The target, from the Micromonas Hop2-Mnd1 complex: MSNLVLEYINAQNRPFNAQNIADALGRHGIKKGMAQKHLDSLTEKGEISVEVGGKSQVWYKVQDPDGVLPDDVLKEMEADKKIKAARLAELNGEVAKRKARMMQMAKQLTTKQMNIKIEQLTSENAKMEEKLVPMRASKGTSVSASEMKKMEDEFVKHVELWGTRRRNFNDALGTIMDSTGQTKKKLGDELGFEWDDAKATEKLDTYKKTVDTIKRKRAIEARQKKFKRMVA

The starting minibinder, 75 residues long: MISFSPLSDEELERLIERFRREGGGSSAEEREAEIRALHEAGRLSPEQAAWLYDYFVLPATAEAYMEMIERARSS

This is the structural model for those sequences.
């Protein structure tokens, strides 16, 4: 932000007040108060000059007869720029290593095992979709207790699989975030993954509660069957 | 002979965005069929196909079963 103000003043090489700077750089989010702070900071550093006339202040490019900033200021700026560039390159290298490690961790199964799993899941979904079409077309017909139990079993199966896969992925992601110090958002942008939104998280949590209800019902039924056998 | 022609990062991002967008009529079956076709054509790695399945097909399948259960209970 201060660099934008400095660049503008140096490029225009004429006097400005704080409002002039705010007007010129407003599209970069620099309001008058912030412009004043930047101008004061640049003046203190000796990078621009100020002229005070009563209550008014104008800032302008340093009018060195040699036409340049002091050599020690330029060297310090170049050194800082080099340090920041080196840090950026280091961080990019670390991100690349963690991306490769994350991809390797996500490939815990061999390629063969993964292909078999995809084919199995694809076939199971096709079979389930085939069953769903007749049930959807049967609007207004009653659903037997056996059919209801089957639908509940498939729901439980898919919610648990969804939850397990999401948990495994998030665990792997957490390891990489801890190692790189990067946020979840930045890592997703770097790796090309988009994370679940709040709606998806809420829906999974709601479905997990429904799964728990189904499981409790089945456990009670099993207990009641055992009790009837013992009493008979 | 199968020739690999992986999706570019931009193409993959568009696919992901389309799957996240509601109102396109994209069922679990349609998403699965597209992922499978891309994987068989070598446009997706097995890892990419598995991830897309886990994040976009499994939730849609669970939702379809929940909708059927709710309709059956309301009939």
């Amino acid at each position: 932000m201060s660099n934008l103000v400095l660049e503008y003043i140096n490029a225009q090489n004429r006097p400005f007040n704080a409002q002039n700077i705010a007007d010129a750089l407003g599209r970069h989010g620099i309001k008058k108060g912030m412009a004043q702070k930047h101008l004061d900071s640049l003046t203190e550093k000796g990078e621009i000059s100020v002229e005070v006339g009563g209550k008014s202040q104008v800032w302008y490019k340093v009018q060195d007869p040699d036409g340049v900033l002091p050599d020690d200021v330029l060297k310090e700026m170049e050194a800082d720029k080099k340090i920041k560039a080196a840090r950026l390159a280091e961080l990019n290298g670390e991100v690349a290593k963690r991306k490769a490690r994350m991809m390797q961790m996500a490939k815990q199964l061999t390629t063969k095992q993964m292909n078999i799993k995809i084919e199995q899941l694809t076939s199971e979904n096709a079979k389930m979709e085939e069953k769903l079409v007749p049930m959807r077309a049967s609007k207004g017909t009653s659903v037997s207790a056996s059919e209801m139990k089957k639908m509940e079993d498939e729901f439980v199966k898919h919610v648990e699989l969804w939850g397990t896969r999401r948990r495994n992925f998030n665990d792997a992601l957490g390891t990489i975030m801890d190692s790189t110090g990067q946020t979840k958002k930045k890592l997703g942008d770097e790796l090309g993954f988009e994370w679940d939104d709040a709606k998806a998280t809420e829906k999974l949590d709601t479905y997990k509660k429904t799964v728990d209800t189904i499981k409790r019902k089945r456990a009670i039924e099993a207990r009641q069957k055992k009790f009837k056998r013992m009493v008979a | 002979m199968i020739s690999f022609s992986p999706l570019s990062d931009e193409e993959l991002e568009r696919l992901i965005e389309r799957f996240r967008r509601e109102g396109g009529g994209s069922s679990a079956e349609e998403r699965e069929a597209e992922i499978r076709a891309l994987h068989e054509a070598g446009r997706l790695s097995p890892e990419q196909a598995a991830w897309l399945y886990d994040y976009f097909v499994l939730p849609a399948t669970a939702e379809a079963y929940m909708e059927m259960i709710e309709r059956a209970r309301s009939s």

The site was mostly helical. The binder's third helix lay along target residues Met151, Phe155, His158, Trp162, Phe169 and Tyr207, forming salt bridges with Glu152, Arg165 and Lys203. Its first helix reached the target loop around Glu194, and its second lay near Thr122 and Asn125. All structures and binding effects described here came from computation, not experiment.

## Design 1: E47Q, L58A

Binder Glu47 had rested against target Lys107, and Leu58 against Leu161 and Trp162. With both replaced, predicted affinity was much lower. No reliable pose emerged. Alanine probably left a hydrophobic gap, though the two effects could not be separated.

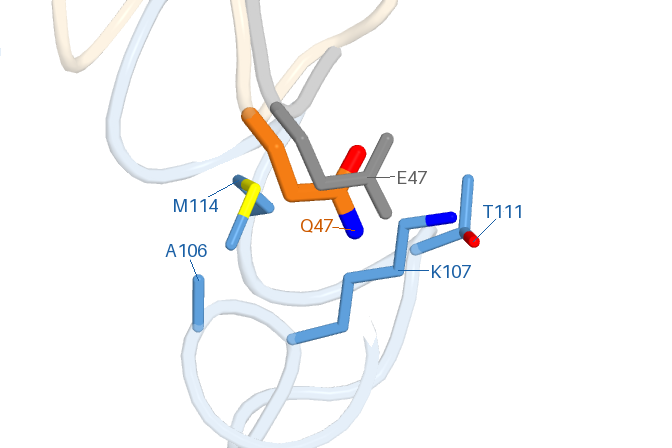
E47Q overlaid on the parent pose near Lys107 and Met114, with the old side chain gray, the new one orange and target residues blue. Here and below, any dashes link polar atoms that lie close in one sampled model; the discussion ignores those that don't recur across predictions.

## Design 2: E47F, T61P, Y65F

Besides Glu47, this design changed Thr61, which touched target His158, and Tyr65, which lay on Met128, Met151, Glu154 and Phe155. Predicted affinity fell sharply, and the binder could not be placed confidently. Proline, which disrupts helical hydrogen bonding, was a plausible culprit.

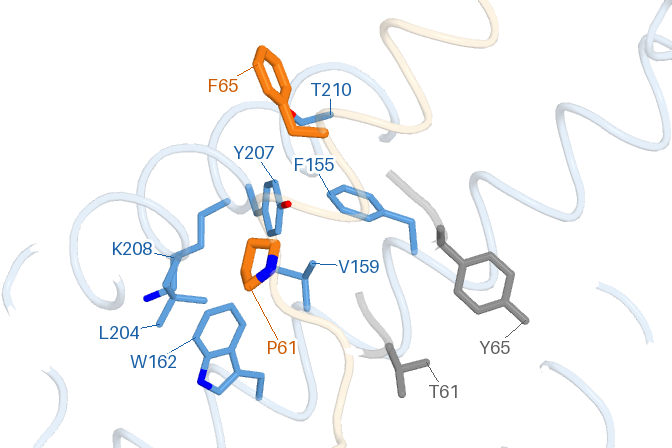
Y65F and T61P overlaid on the parent pose, with target Phe155, Trp162 and Tyr207.

## Design 3: E47L, Y53Q, I69F

Glu47 was replaced alongside Tyr53, which hydrogen-bonded to target Asn125 and the Leu121 backbone, and Ile69, which met Met148, Met151 and Glu152. Predicted affinity was lower and the pose uncertain. Removing one ring or crowding in another may have contributed.

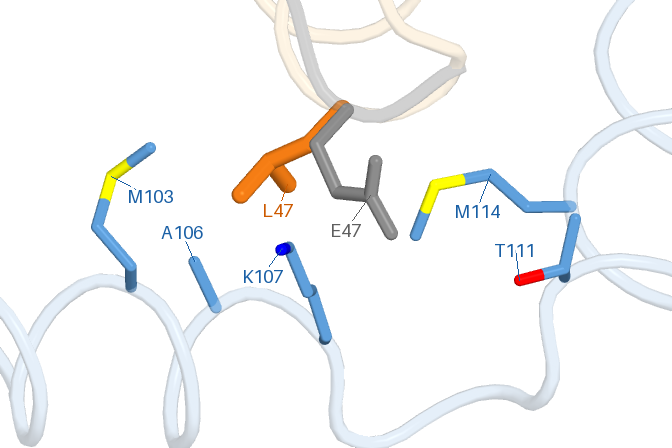
E47L overlaid on the parent pose, with target Lys107, Thr111 and Met114.

## Design 4: M68E

Binder Met68 had nestled among target Leu132, Met135 and Met151. This substitution alone gave much lower predicted affinity, with no dependable pose. The nonpolar patch probably could not compensate a carboxylate for losing its water.

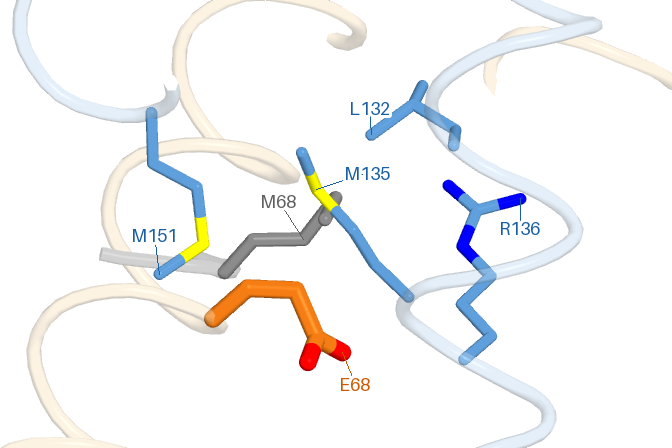
M68E with target Leu132, Met135, Arg136 and Met151.

## Design 5: D54Q, A64E, I69R

Asp54 had formed a salt bridge with target Arg165, Ala64 had grazed Leu132, and Ile69 had lain against Met148 and Met151. Predicted affinity dropped steeply, leaving the pose unresolved. Losing the ion pair and placing charges beside nonpolar residues were both possible causes.

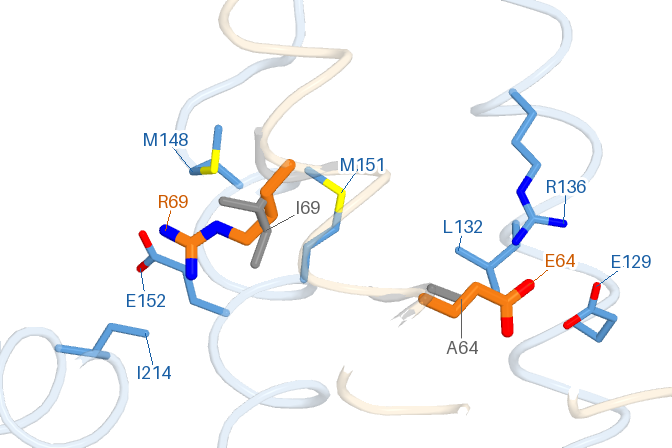
I69R and A64E overlaid on the parent pose, with target Leu132, Met148, Met151 and Glu152.

## Design 6: R20L, E47D, T61S

Arg20 had paired with target Glu194 and hydrogen-bonded to the Trp195 backbone, while Glu47 and Thr61 touched Lys107 and His158. The combination had much lower predicted affinity and no trustworthy pose. Leucine could not supply arginine's polar bonds, and serine offered His158 less surface, but neither was tested alone.

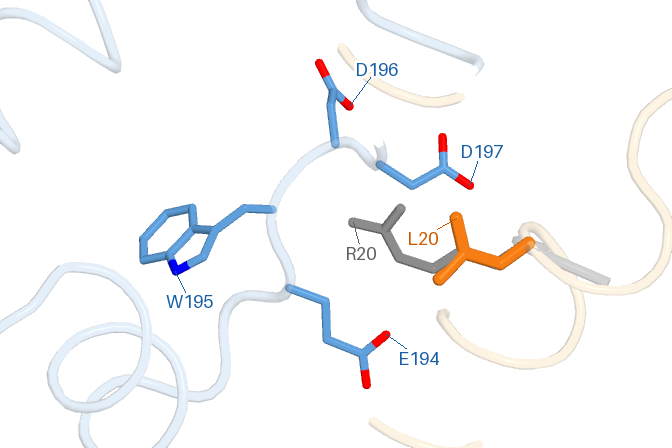
R20L overlaid on the parent pose, with target Glu194, Trp195, Asp196 and Asp197.

## Design 7: A62L

The binder's small Ala62 had sat against target Tyr207. With leucine there, predicted affinity was far lower. The model found no convincing placement, suggesting that leucine was too long for this space.

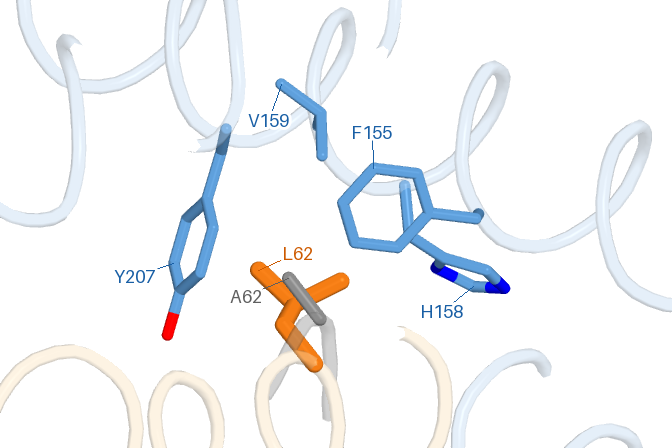
A62L with target Phe155, His158, Val159 and Tyr207.

## Design 8: P59H

Binder Pro59 had lain against target Trp162. Histidine lowered predicted affinity greatly and left the pose uncertain. Proline's compact ring may have suited the indole better, or shaped the helix in a way the interface needed.

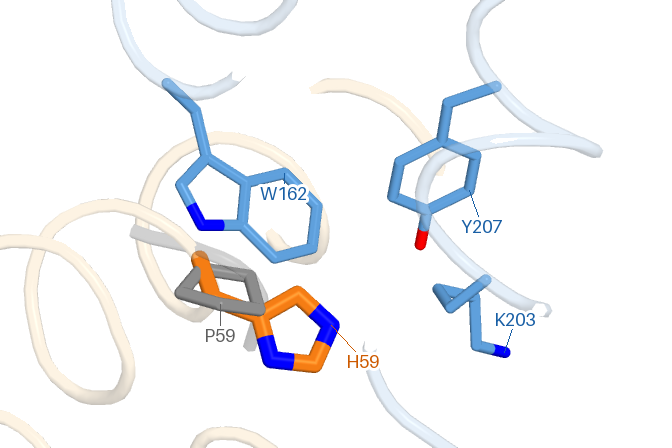
P59H with target Trp162, Lys203 and Tyr207.

## Design 9: R73Y

Near the binder's C-terminus, Arg73 had made a salt bridge with target Glu152. Predicted affinity was much lower with tyrosine, and no pose was well supported. The lost charge pair may have anchored this end of the helix.

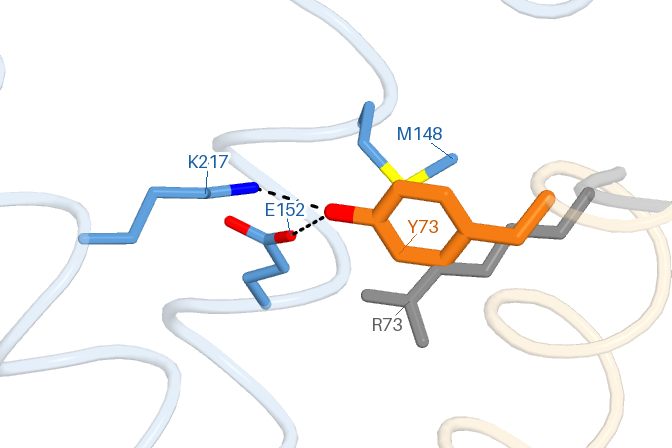
R73Y with target Met148, Glu152 and Lys217.

## Design 10: Y55R

Binder Tyr55 had leaned on target Phe169. Arginine gave higher predicted affinity, and this design became the parent sequence. The binder shifted, losing hydrogen bonds from Glu32 to target Thr122 and from His39 to Asn115. Arg55 only brushed Glu194, so direct contacts explained little, though its charge may have suited the acidic loop containing Glu194, Asp196 and Asp197.

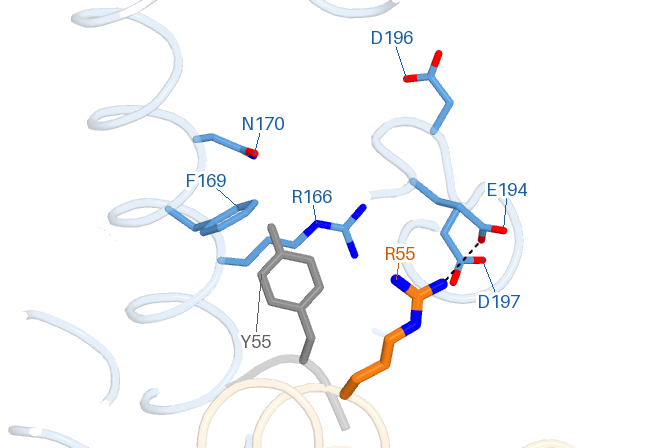
Y55R with target Phe169, Glu194, Asp196 and Asp197.

## Design 11: T61Q

Thr61 still touched target His158 in the new parent sequence. Glutamine made predicted affinity much lower, with no credible pose. A long polar side chain apparently fitted worse here than a compact, β-branched one.

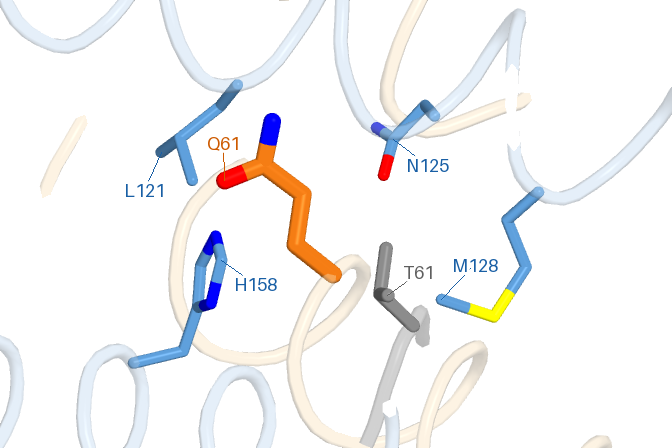
T61Q with target Leu121, Asn125, Met128 and His158.

## Design 12: Y53L, Y65F

Tyr53 had contacted target Leu121, and Tyr65 had covered Met151, Glu154 and Phe155. Replacing both gave lower predicted affinity. In a shifted pose, Leu53 scarcely reached Ile118, while Phe65 traded Met151 for Met128 and Leu132. The salt bridges from binder Asp54 to Arg165 and from Arg20 to Glu194 disappeared, which may have outweighed the new packing.

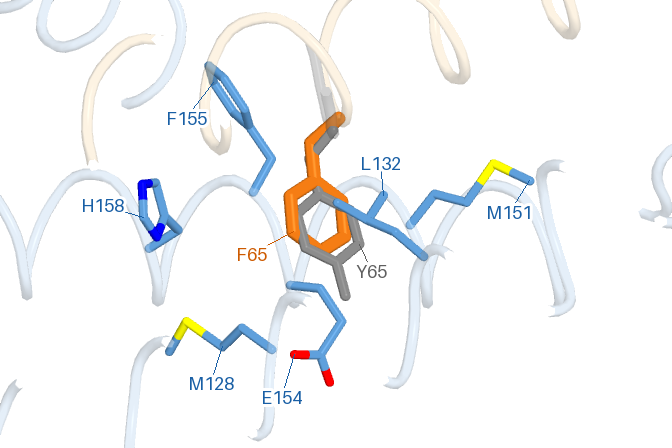
Y65F with target Met128, Leu132, Met151, Glu154 and Phe155.

## Design 13: A62V, A64G

Ala62 had touched target Tyr207, whereas Ala64 had no lasting contact. Predicted affinity rose, and both substitutions entered the parent sequence. The pose shifted, and Val62 met Phe155, His158, Val159, Trp162 and Tyr207, while Gly64 stayed free of the target. Valine probably filled a pocket too tight for leucine, although glycine's contribution was not isolated.

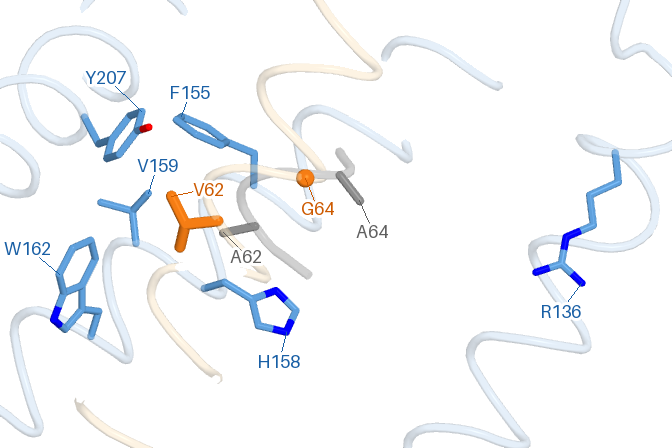
A62V and A64G with target Phe155, His158, Val159, Trp162 and Tyr207.

## Design 14: R20P, L58I, M68N

Arg20 had paired with target Glu194, Leu58 had contacted His158, Leu161 and Trp162, and Met68 had touched Met151. This design had lower predicted affinity. Pro20 made no stable contact, Ile58 lost His158, and Asn68 barely reached Met151. Each gave something up, and proline may also have strained the first helix.

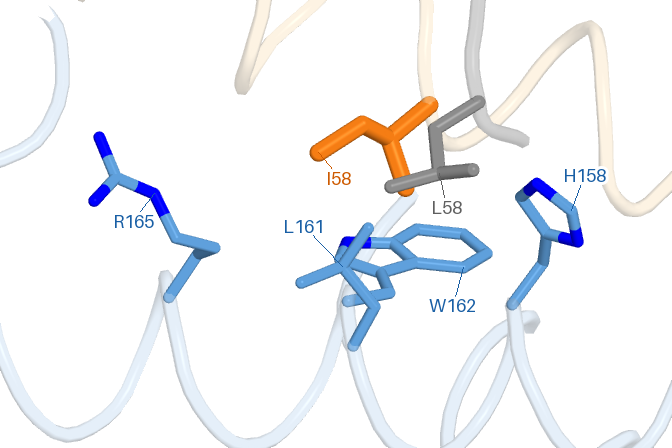
L58I with target His158, Leu161, Trp162 and Arg165.

## Design 15: P46G, A50D, E63Y

Pro46 had no persistent contact, Ala50 skimmed target Arg165, and Glu63 rested on Tyr207. Predicted affinity was essentially unchanged, so the parent sequence stayed. Gly46 remained free, Asp50 paired with Arg165, and Tyr63 spread over Trp162, Lys203 and Tyr207. As the pose moved, binder Arg55 switched its salt bridge from Asp196 to Glu194. Why the added contacts brought no gain was unclear.

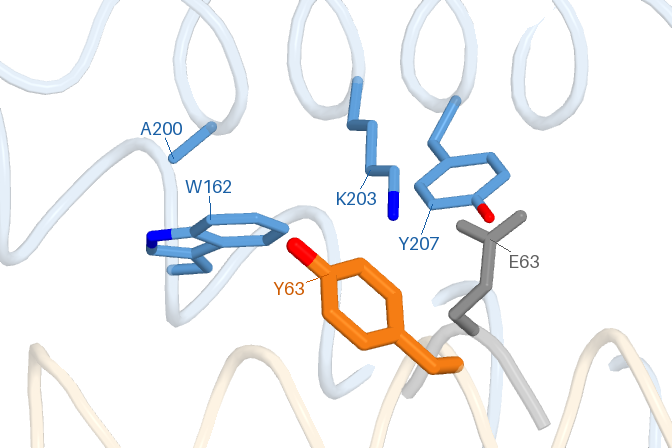
E63Y with target Trp162, Lys203 and Tyr207.

## Design 16: E22Q, E47I, T61I

Glu22, in a binder loop, had no regular target contact; Glu47 now just reached Phe193, and Thr61 touched His158. Predicted affinity was higher, and all three substitutions were carried forward. Gln22 stayed unengaged, Ile61 kept the His158 contact, and Ile47 settled against Phe169 and Leu191. Binder Gln48 gained contact with Phe193 and a hydrogen bond to the Leu191 backbone, and Leu12 met Gly192, while the Arg20–Glu194 and Arg55–Asp196 salt bridges were lost.

Better hydrophobic packing was a likely reason, though no substitution could take sole credit. Leucine and phenylalanine at position 47 had appeared in designs that fared worse, but with different accompanying changes and an earlier pose.

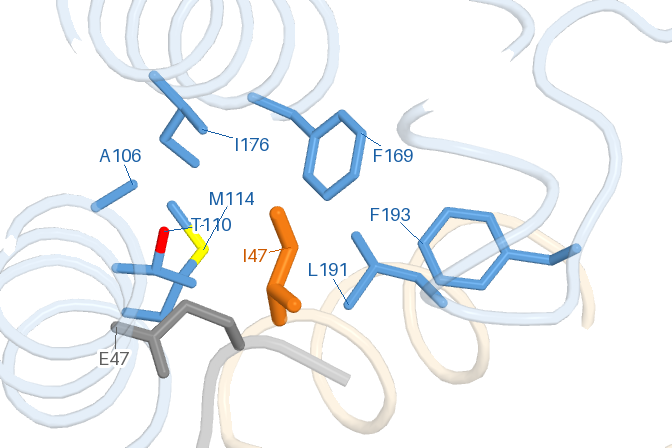
E47I with target Phe169, Ile176, Leu191 and Phe193.

## Design 17: I2S, E29A

Ile2 had no consistent target contact, and Glu29 sat near the like-charged target Glu129. Predicted affinity stayed about level, and neither substitution was kept. Ser2 remained free, Ala29 touched Glu129, and binder Ala50 moved from Phe169 to Met114. Any repulsion between the glutamates appeared to cost little.

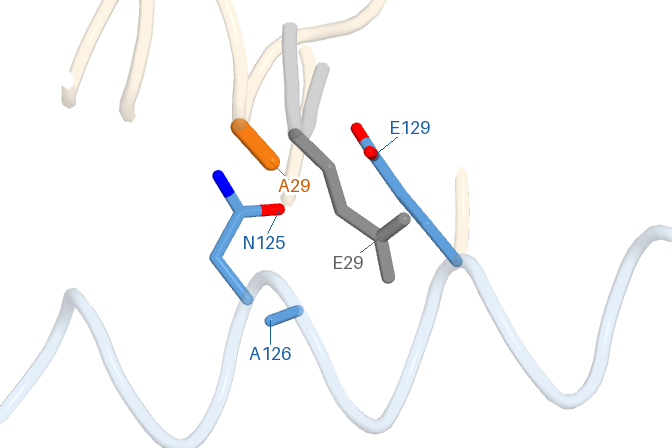
E29A with target Asn125, Ala126 and Glu129.

## Design 18: D9L, E29A, R36A

Asp9 had no steady partner, Glu29 lay near target Glu129, and Arg36 grazed Thr122. There was no clear change in predicted affinity, and the parent sequence was retained. In a shifted pose, Leu9 brushed target Asp189 through Gly192, Ala29 barely met Glu129, Ala36 lost contact, and Arg20 regained its Glu194 salt bridge. These peripheral contacts seemed to matter little.

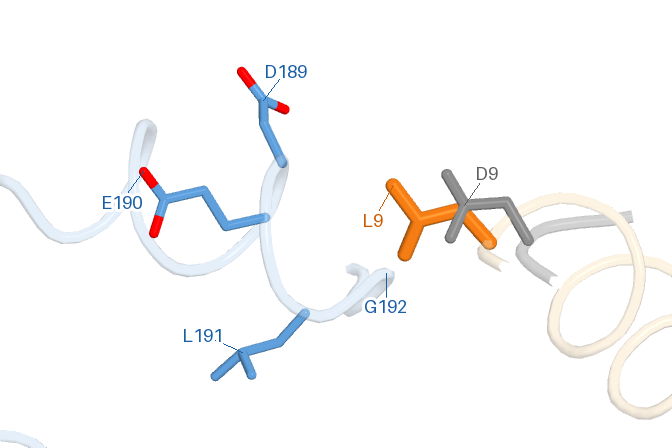
D9L with target Asp189, Glu190, Leu191 and Gly192.

## What the predictions favored

Design 16 was the best overall: MISFSPLSDEELERLIERFRRQGGGSSAEEREAEIRALHEAGRLSPIQAAWLYDRFVLPAIVEGYMEMIERARSS

It carried E22Q, E47I, Y55R, T61I, A62V and A64G, with a confidently modelled interface and much higher predicted affinity than the start.

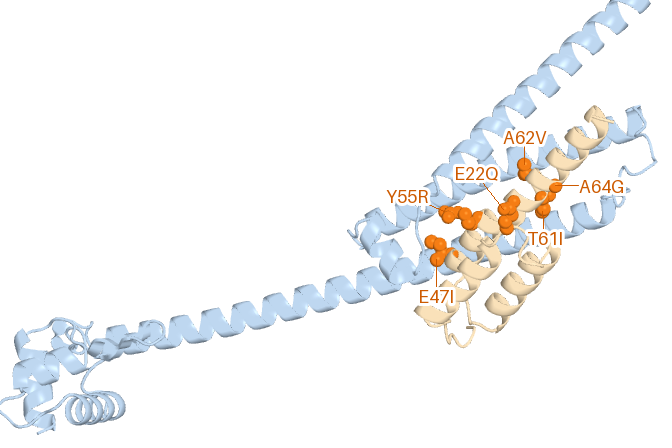
The final complex, with the target pale blue, the binder pale orange and the changed side chains as orange spheres.

The predictions favored an interface carried by the binder's third helix. At its center were Leu58 and Pro59 against target Trp162, a compact β-branched residue at 61 against His158, and valine at 62 in the pocket bounded by Phe155, Val159 and Tyr207. Ile47 and Trp51 covered the hydrophobic patch around target Phe169, while Tyr65, Met66, Met68 and Ile69 covered the surface around Met151 and Phe155.

Complementary charges flanked this strip: binder Asp54 with Arg165, Glu63 with Lys203, Arg73 with Glu152, and Arg55 at the acidic loop, where it finally paired with Asp197. The single substitutions argued against leucine at 62, glutamine at 61, histidine at 59, a negative charge at 68 and loss of the positive charge at 73. Combined changes also cautioned against new prolines within helices, while the changes tried at positions 2, 9, 29 and 36 brought no predicted gain.